# A minibinder against Streptomyces RibD

Target, from the Streptomyces riboflavin biosynthesis protein RibD: MQIRARLSMSADGYVTTPNGWPALTADPSFVSGQSHGIREFLADCEAALMGRTTFEPALTNSRWPWPDLDVFVLGSHRPEGTPDHVTTDSDPVRLLEKLRAANRGGDVHLIGGPRTIGTFHALGALDRLELVVLPLLFGDGMRLTRALSPETGLTFQSQRALPGGAVEIVYSCQGSRGNLPGKPASQR

Starting binder, a 68-residue minibinder with three helices: MSESLREQALDQIIDMWAEYGFPVKSLPDLLEDIVEYFRENGYSDDEEITPEGFNEALRHVQRRRRRR

The predicted pose of the binder on its target:
Amino acid sequence: MQIRARLSMSADGYVTTPNGWPALTADPSFVSGQSHGIREFLADCEAALMGRTTFEPALTNSRWPWPDLDVFVLGSHRPEGTPDHVTTDSDPVRLLEKLRAANRGGDVHLIGGPRTIGTFHALGALDRLELVVLPLLFGDGMRLTRALSPETGLTFQSQRALPGGAVEIVYSCQGSRGNLPGKPASQR
Amino acid sequence: MSESLREQALDQIIDMWAEYGFPVKSLPDLLEDIVEYFRENGYSDDEEITPEGFNEALRHVQRRRRRR
């Protein structure tokens, strides 16, 4: 099981526009459901992990957004009308335990929002970070570091050009180890 | 028989939200603004919304919110 996140950002490091919209909304080459490698990303996922504010709009829609994914929601309370098959918890550690116990070998899409991604990253639970760098400068917005813990190192996995001048960069969080090279091992 | 302009716009918003995960506090307002954009640009209710057309509408609506 790999817990994986995919974030778009401006070339100057903002994951939202100045108005608070996801960075991808400013990209003229964006095509929902098709562009920026999203289909390849989702192909190996069996579960979605998200915050309550990302989840709640699904309760008022005529279509269920995640028909092929098991849904896990972090929030202070279980929203009224939440289907029985959705797992909720207010404690991110307990929610992660439930997610791991239910896993059948597939990956987990840590959808968001950005604060929820940061919560699980701070717990050391984020295995892979995929960044889509847009050919845009915003000058303001939410910084990537507000979404993610600034102290964790990343190990480069791959990169590729995307249509419209965007660049995908894939990092491993667990492969970074968080330790400096050449440190003496402890005796334990 | 064909999906209405409103239904197509809603499907695109749901796909974007489900894939990229951001708080959609004003989903009904966003939907209305997207539908308004297409109607202002001559789309009929039977006309198919392309993914490119949806993205243009989304950028337009985002800019319009700045003006108040």
């Amino acid at each position: 099981m790999q817990i994986r996140a995919r974030l778009s950002m401006s070339a100057d490091g903002y994951v939202t526009t100045p108005n608070g919209w996801p960075a991808l909304t400013a990209d003229p080459s964006f095509v929902s459901g098709q562009s920026h490698g999203i289909r390849e990303f989702l192909a190996d996922c069996e579960a979605a992990l998200m915050g309550r504010t990302t989840f709640e709009p699904a309760l008022t829609n005529s279509r269920w957004p995640w028909p092929d994914l098991d849904v896990f929601v972090l929030g202070s309370h279980r929203p009224e009308g939440t289907p029985d098959h959705v797992t909720t918890d207010s404690d991110p550690v307990r929610l992660l335990e439930k997610l791991r116990a239910a896993n059948r070998g597939g990956d987990v899409h840590l959808i968001g929002g950005p604060r929820t991604i940061g919560t699980f990253h701070a717990l050391g639970a984020l295995d892979r970070l995929e960044l889509v760098v847009l050919p845009l400068l915003f000058g303001d917005g939410m910084r990537l570091t507000r979404a993610l813990s600034p102290e964790t190192g990343l190990t480069f996995q791959s990169q590729r050009a995307l249509p419209g001048g965007a660049v995908e960069i894939v990092y491993s969080c667990q492969g970074s180890r968080g330790n400096l090279p050449g440190k003496p091992a402890s005796q334990r | 028989m064909s999906e209405s302009l409103r239904e197509q716009a809603l499907d695109q918003i749901i796909d974007m939200w489900a894939e990229y995960g951001f708080p959609v506090k004003s989903l009904p307002d966003l939907l209305e603004d997207i539908v308004e954009y297409f109607r202002e640009n001559g789309y009929s209710d039977d006309e198919e919304i392309t993914p490119e057309g949806f993205n243009e509408a989304l950028r337009h609506v985002q800019r319009r919110r700045r003006r108040r």

The site combined a loop-rich stretch of the target, from W21 to S35, with a patch running from T54 to W66. Helix 1 of the starting binder spanned both: M16 and Y20 lay against target L24 and F30, W17 and A18 against target W66, and D11 formed a salt bridge with target R63. Helix 2 reached target W21, and helix 3 followed target T25 to V31.

All structures and binding outcomes here were computed, and none was measured at the bench. Each step added mutations to the best design so far, called the baseline.

## Step 1: P51D

P51D was predicted to be neutral for binding. The proline, in helix 3, had rested against target V31, whereas the aspartate only grazed target Q34. Binder N55 picked up the contact with V31, which may have offset the loss. The starting design remained the baseline.

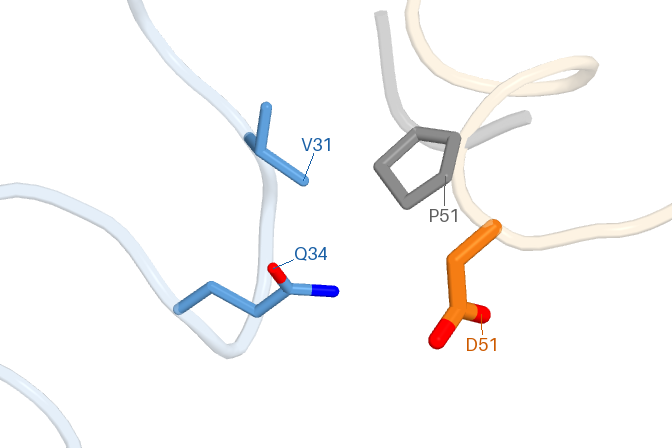
P51D near target V31 and Q34, with the old side chain in gray, the new one in orange and target residues in blue. Throughout, dashed lines are the polar contacts of just the one model drawn; the text follows the consensus of the predictions, so the two can differ.

## Step 2: D11W, W17I

In terms of predicted binding, D11W with W17I was a step backward. In helix 1, D11 had paired with target R63, while W17 had lain against target T54, P57 and W66 and hydrogen-bonded to the T54 backbone. Neither new side chain could reproduce those polar interactions, a plausible cost, but the variant could not be placed reliably. Both mutations were dropped.

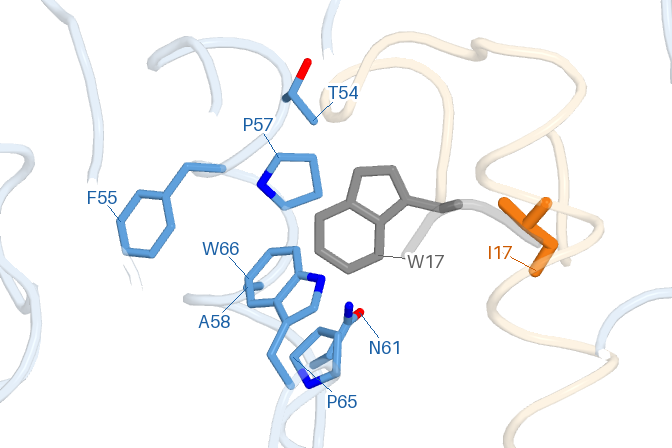
W17I, with the variant laid onto the earlier design's pose, near target T54, P57 and W66.

## Step 3: E19Y, E52V, L58E, R59A

E19Y, E52V, L58E and R59A together — predicted call: worse. E19, in helix 1, had touched target I38 and hydrogen-bonded to the backbone of target G33. In helix 3, E52 had only skimmed target V31, L58 had met target T25, and R59 had both contacted target P28 and bonded to its backbone. Alanine gave up the arginine's reach, and glutamate put a charge at a nonpolar contact. With no trustworthy pose, the cause stayed unresolved, and the baseline stood.

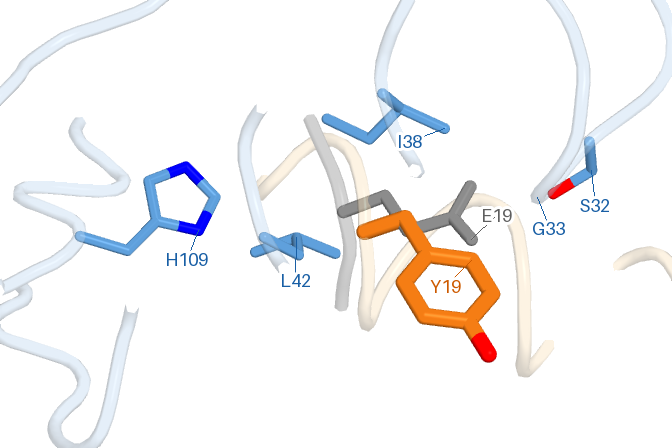
E19Y near target G33, I38 and L42.

## Step 4: L10K, N55S

L10K with N55S was predicted to be favorable for binding. In helix 1, L10 had made only glancing contact with target N61 and S62; the long, polar lysine reached a hydrogen bond with the backbone of target T60. In helix 3, S55 kept the contact with target F30 but traded the asparagine's bonds to the target D27, P28 and F30 backbone for one to target S32.

Binder D11 and D15 also gained hydrogen bonds to target S62 and N61, respectively, and W17 met target W21, while I14 lost target P65. Better polar pairing along helix 1 may explain the gain, though neither mutation was tested alone. This variant became the baseline.

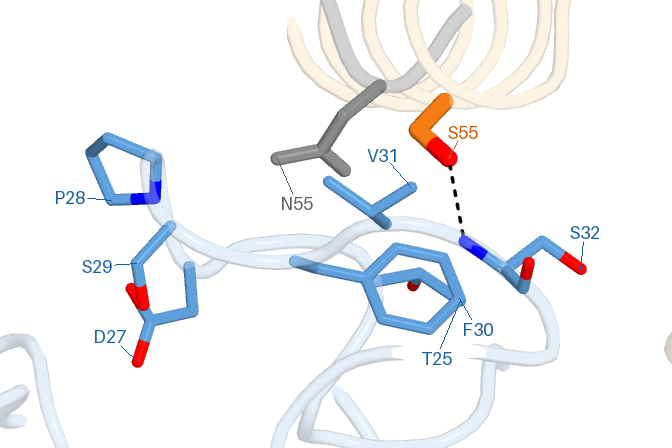
N55S beside target D27, P28, F30 and S32.

## Step 5: M16V, G21V, F22E

For predicted binding, M16V, G21V and F22E were a large step backward. M16 had lain against target T25 and F30. In the loop after helix 1, the G21 backbone had hydrogen-bonded to target T54 and G113, and F22 had nestled among target V15, T16, P22 and P114. No dependable pose emerged. A shorter side chain at 16, crowding at 21 and a charge in largely nonpolar surroundings at 22 could each have contributed. None was kept.

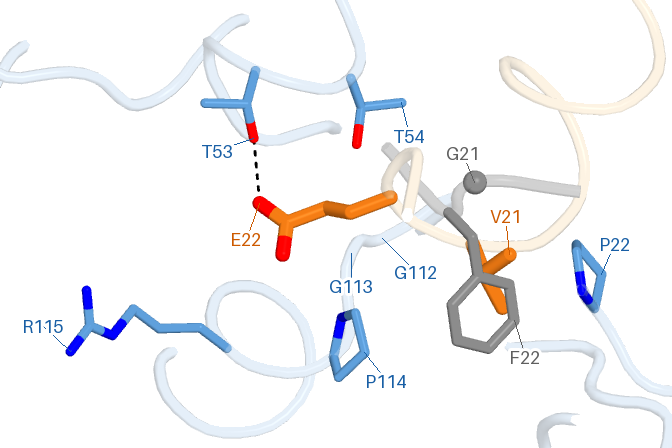
F22E and G21V near target P22, T54, G113 and P114.

## Step 6: E19S, L58E, R66Y

E19S, L58E and R66Y — computed call: much worse. E19 had only brushed the target around I38 and L42, and R66, in the binder's tail, had no consistent contact. L58, however, had sat against target W21, where leucine suits the aromatic face better than a carboxylate does. L58E also appeared in step 3, making it a suspect, but both variants altered position 19 too, and neither could be placed reliably. The baseline was unchanged.

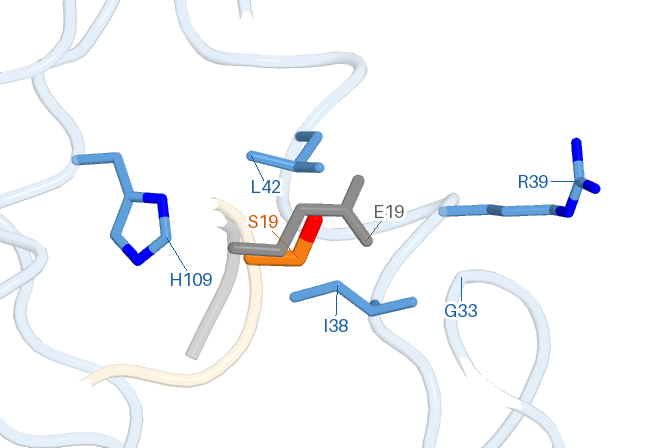
E19S near target G33, I38, L42 and H109.

## Step 7: A18Q, Y20G, S55Y

A18Q, Y20G and S55Y were predicted to be strongly unfavorable for binding. A18 had fitted against target P65 and W66, Y20 against target L24, F30 and I38, and S55 beside target F30 and S32. The set enlarged two small interface residues and replaced an aromatic ring with glycine, which also tends to weaken helices. Crowding and lost packing were both plausible, but the pose was too uncertain to tell. The set was discarded.

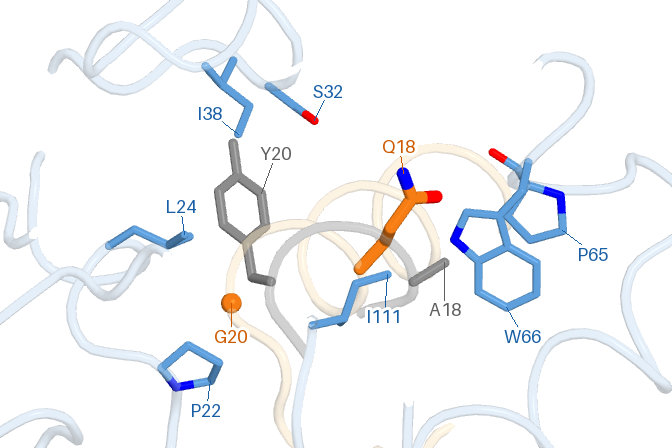
Y20G and A18Q near target L24, I38, P65 and W66.

## Step 8: E7Q, I14V, D15E, M16F

In terms of predicted binding, E7Q, I14V, D15E and M16F improved on the baseline. All lay in helix 1. F16 kept methionine's contacts with target T25 and F30 and added target P22, suggesting that the broad ring filled this surface better. V14 retained target P57 and N61 and added A58. E15 preserved the salt bridge to target R63 but lost the hydrogen bond to target N61, which binder D11 now engaged. Q7 just reached target S62, where E7 had had no regular partner.

Binder W17 lost target W21 and P22, and G21 lost its bond to target T54. The mutations were carried forward together, with their individual shares unknown.

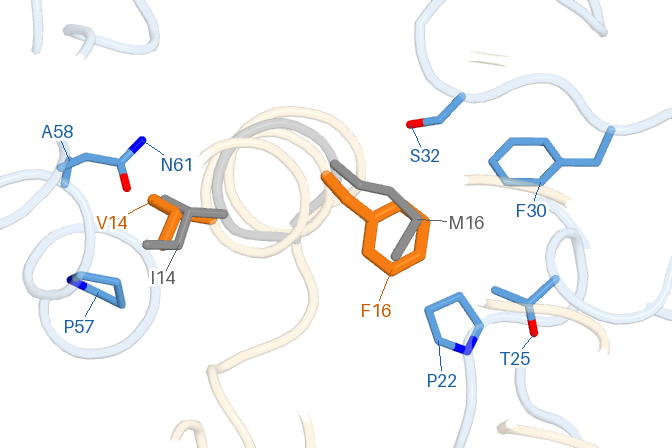
I14V and M16F against target P22, T25, F30, P57, A58 and N61.

## Step 9: E3A, F22W

E3A with F22W — predicted call: no difference. Position 3, near the binder's N-terminus, made no lasting contact in either form. W22 kept phenylalanine's contacts with target T16, P22 and P114 and extended to target L7, V15 and M142, while binder K10 lost its bond to target T60. The pocket apparently accepted a larger ring, but the added contacts brought no net gain. The baseline kept E3 and F22.

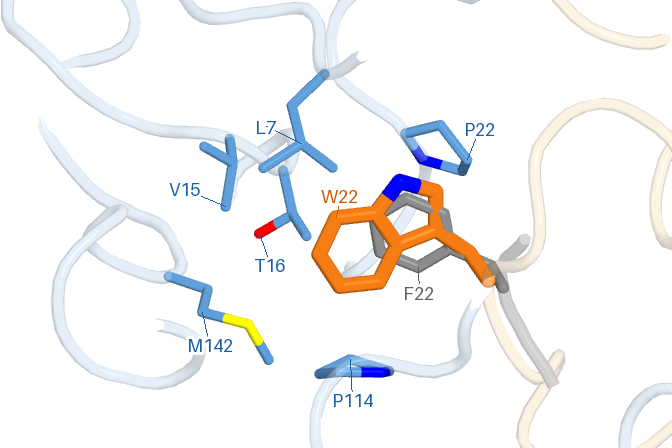
F22W among target L7, V15, T16, P22, P114 and M142.

## Step 10: L30M, D33Q, Q62S

L30M, D33Q and Q62S were computed to be favorable for binding. In helix 2, M30 kept leucine's contact with target W21, and Q33 joined it there, which the shorter, charged aspartate had not done. In helix 3, S62 retained the contacts with target W21, T25 and A26. It added hydrogen bonds to the backbone of the last two and, through its own backbone, to target T17. A small hydroxyl side chain may have let the helix sit closer to this stretch.

In helix 1, Q7 took over the bond to target T60 from K10, which now bonded to target P57 and N61. D11 lost its bond to target N61, and A18 its contact with target P65. The three mutations, never tested separately, entered the baseline.

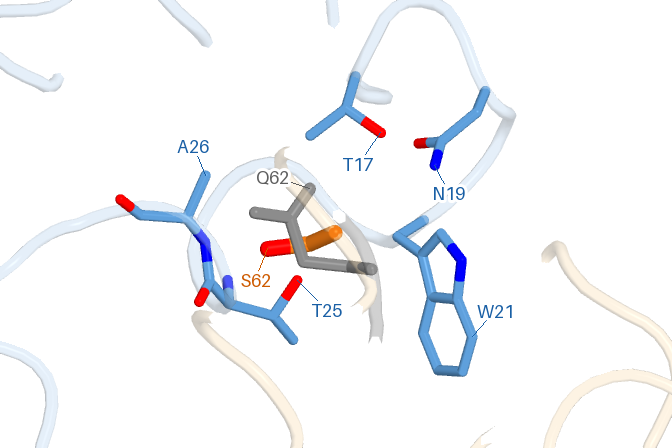
Q62S beside target T17, W21, T25 and A26.

## Step 11: G21A, L27I

For predicted binding, G21A with L27I was a step backward. Glycine and alanine at loop position 21 both made only marginal contact near target I111. In helix 2, L27 had touched target P57, but isoleucine, which branches closer to the backbone, did not. Binder Q7 and K10 lost their hydrogen bonds to target T60, P57 and N61. That suggested a shift of helix 1, for which new contacts from binder A18 and V24 did not compensate. Either mutation could have been responsible, and neither was retained.

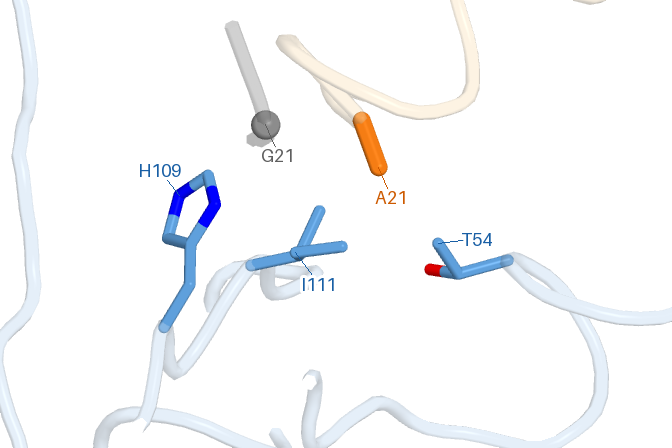
G21A near target T54, H109 and I111.

## Step 12: R65L

R65L — predicted call: worse. The arginine, in the tail after helix 3, had no stable target partner, and leucine gained a contact with target N19. Binder E15 also gained target P65. However, binder V61, S62 and R63 lost hydrogen bonds to target N19, T17 and A26, respectively. The new nonpolar contact may have pulled the helix end out of its bonding position. R65 stayed.

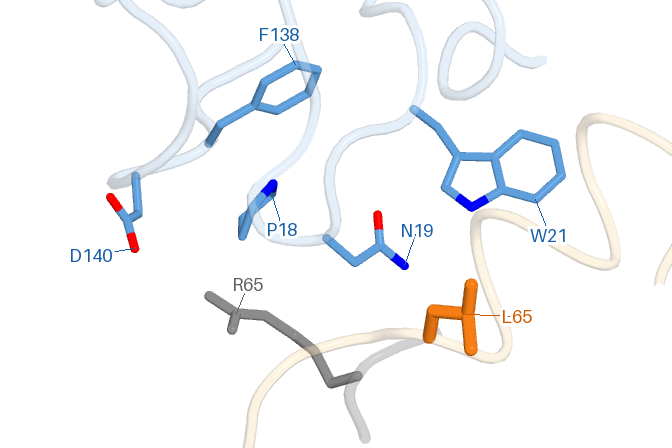
R65L near target P18, N19 and W21.

## Step 13: V24A

V24A was predicted to be unfavorable for binding. In the loop between helices 1 and 2, valine had filled a space against target T16, P22 and M142. Alanine only grazed target P114 and M142, and although binder E19 gained target I38, removing two methyl groups probably left the loop underpacked. The baseline kept valine.

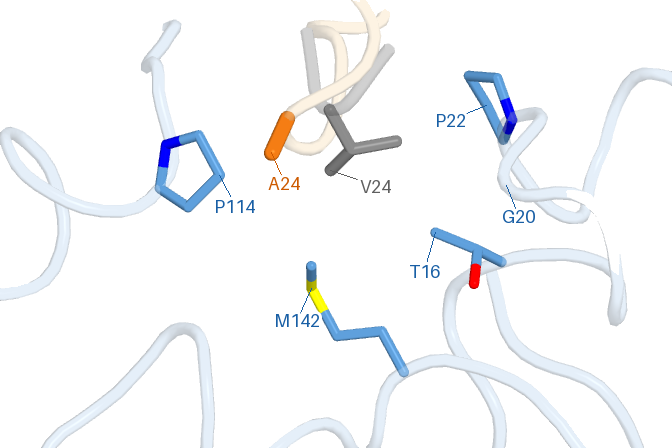
V24A near target T16, P22, P114 and M142.

## Step 14: E52R, R64Y

In terms of predicted binding, E52R with R64Y fell behind the baseline. Position 52, in helix 3, had no regular target contact with either charge. In the tail, the R64 backbone had hydrogen-bonded to target N19, which Y64 hardly reached, and binder S62 lost its bond to target T17. As in step 12, disturbing the helix end was a likely cost, though an indirect effect of E52R could not be excluded. Both were dropped.

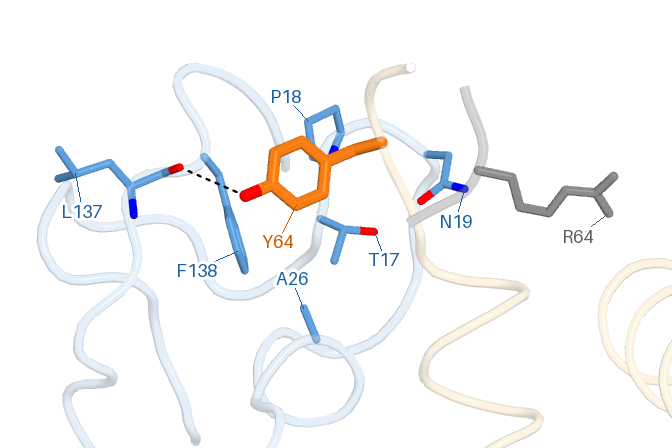
R64Y, with the old binder laid onto the new pose, near target T17, N19 and A26.

## Step 15: P51D

P51D, now on the step 10 baseline — computed call: better. Neither proline nor aspartate made consistent contact with the target here, and the only new contact was distant, between binder V14 and target P65. The contacts did not really explain the gain. Aspartate often suits the start of a helix, but the same mutation had been neutral in step 1, so any benefit seemed to depend on the surrounding design. It was carried forward.

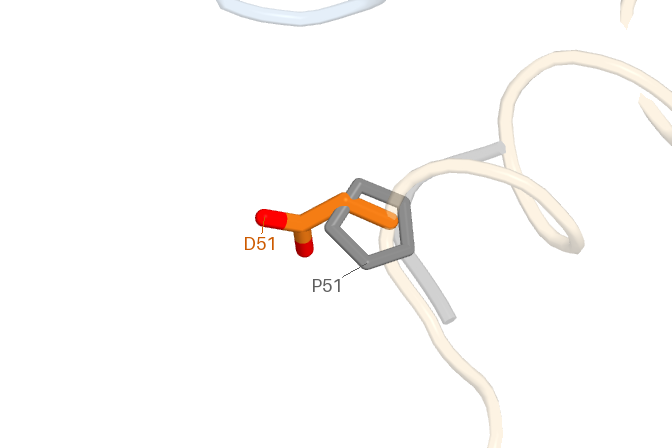
P51D, with no target residue close enough to be drawn.

## Step 16: P23D, R59F

P23D with R59F was predicted to be unfavorable for binding. Loop residue P23 had lain against target T54 and I111 to G113; aspartate exchanged that packing for a hydrogen bond to the G113 backbone. In helix 3, F59 kept target P28 and added A26, but lost arginine's contact and hydrogen bond with target F30. Binder K25 gained target G20, while V14 lost target P65 and F22 lost target I117. A looser loop and the missing arginine bond were both plausible causes. The baseline stood.

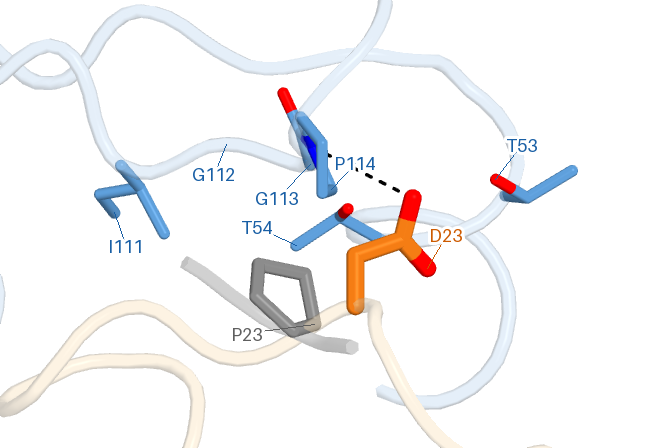
P23D near target T54, I111, G112 and G113.

## The resulting design

The best design came from step 15: MSESLRQQAKDQIVEFWAEYGFPVKSLPDMLEQIVEYFRENGYSDDEEITDEGFSEALRHVSRRRRRR

It carried E7Q, L10K, I14V, D15E, M16F, L30M, D33Q, P51D, N55S and Q62S. Its predicted binding was far better than that of the start, and its interface was modelled with confidence.

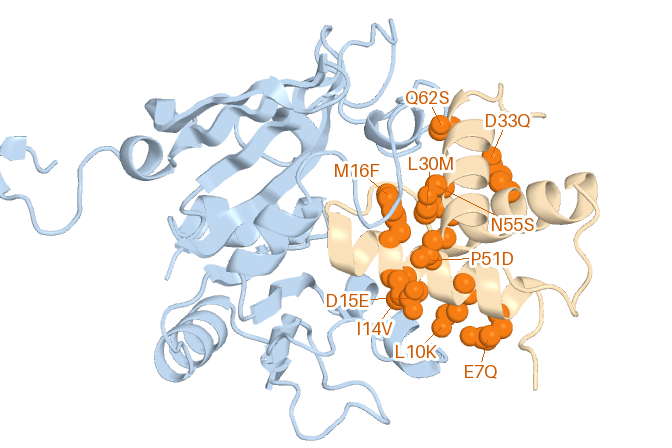
The final complex, with the target in pale blue, the binder in pale orange and side chains that differ from the start as orange spheres.

## What this target wants

The predictions favored a nonpolar center with polar contacts on either side. Aromatic side chains at binder 16 and 20 covered target L24 and F30, while compact V14 and A18 fitted the patch from target P57 to W66. The following loop suited glycine at 21, an aromatic ring at 22, proline at 23 and valine over alanine at 24. Binder M30, Q33, I34, L58 and V61 gathered around target W21.

On one side, the favored design used polar Q7, K10 and D11 to bond with target T60 to S62, and an acidic residue at 15 to pair with target R63. On the other, serines at 55 and 62 and arginine at 59 engaged the target's backbone. Aspartate at 51 helped only in the later design.

The predictions argued against shrinking V24 and against tail changes at 64 or 65 that disturbed bonds to target T17 and N19. Charges at 22, 23 or 58, added bulk at 18, 21 or 55, and loss of the Y20 ring also warrant caution, although each was tested only alongside other mutations.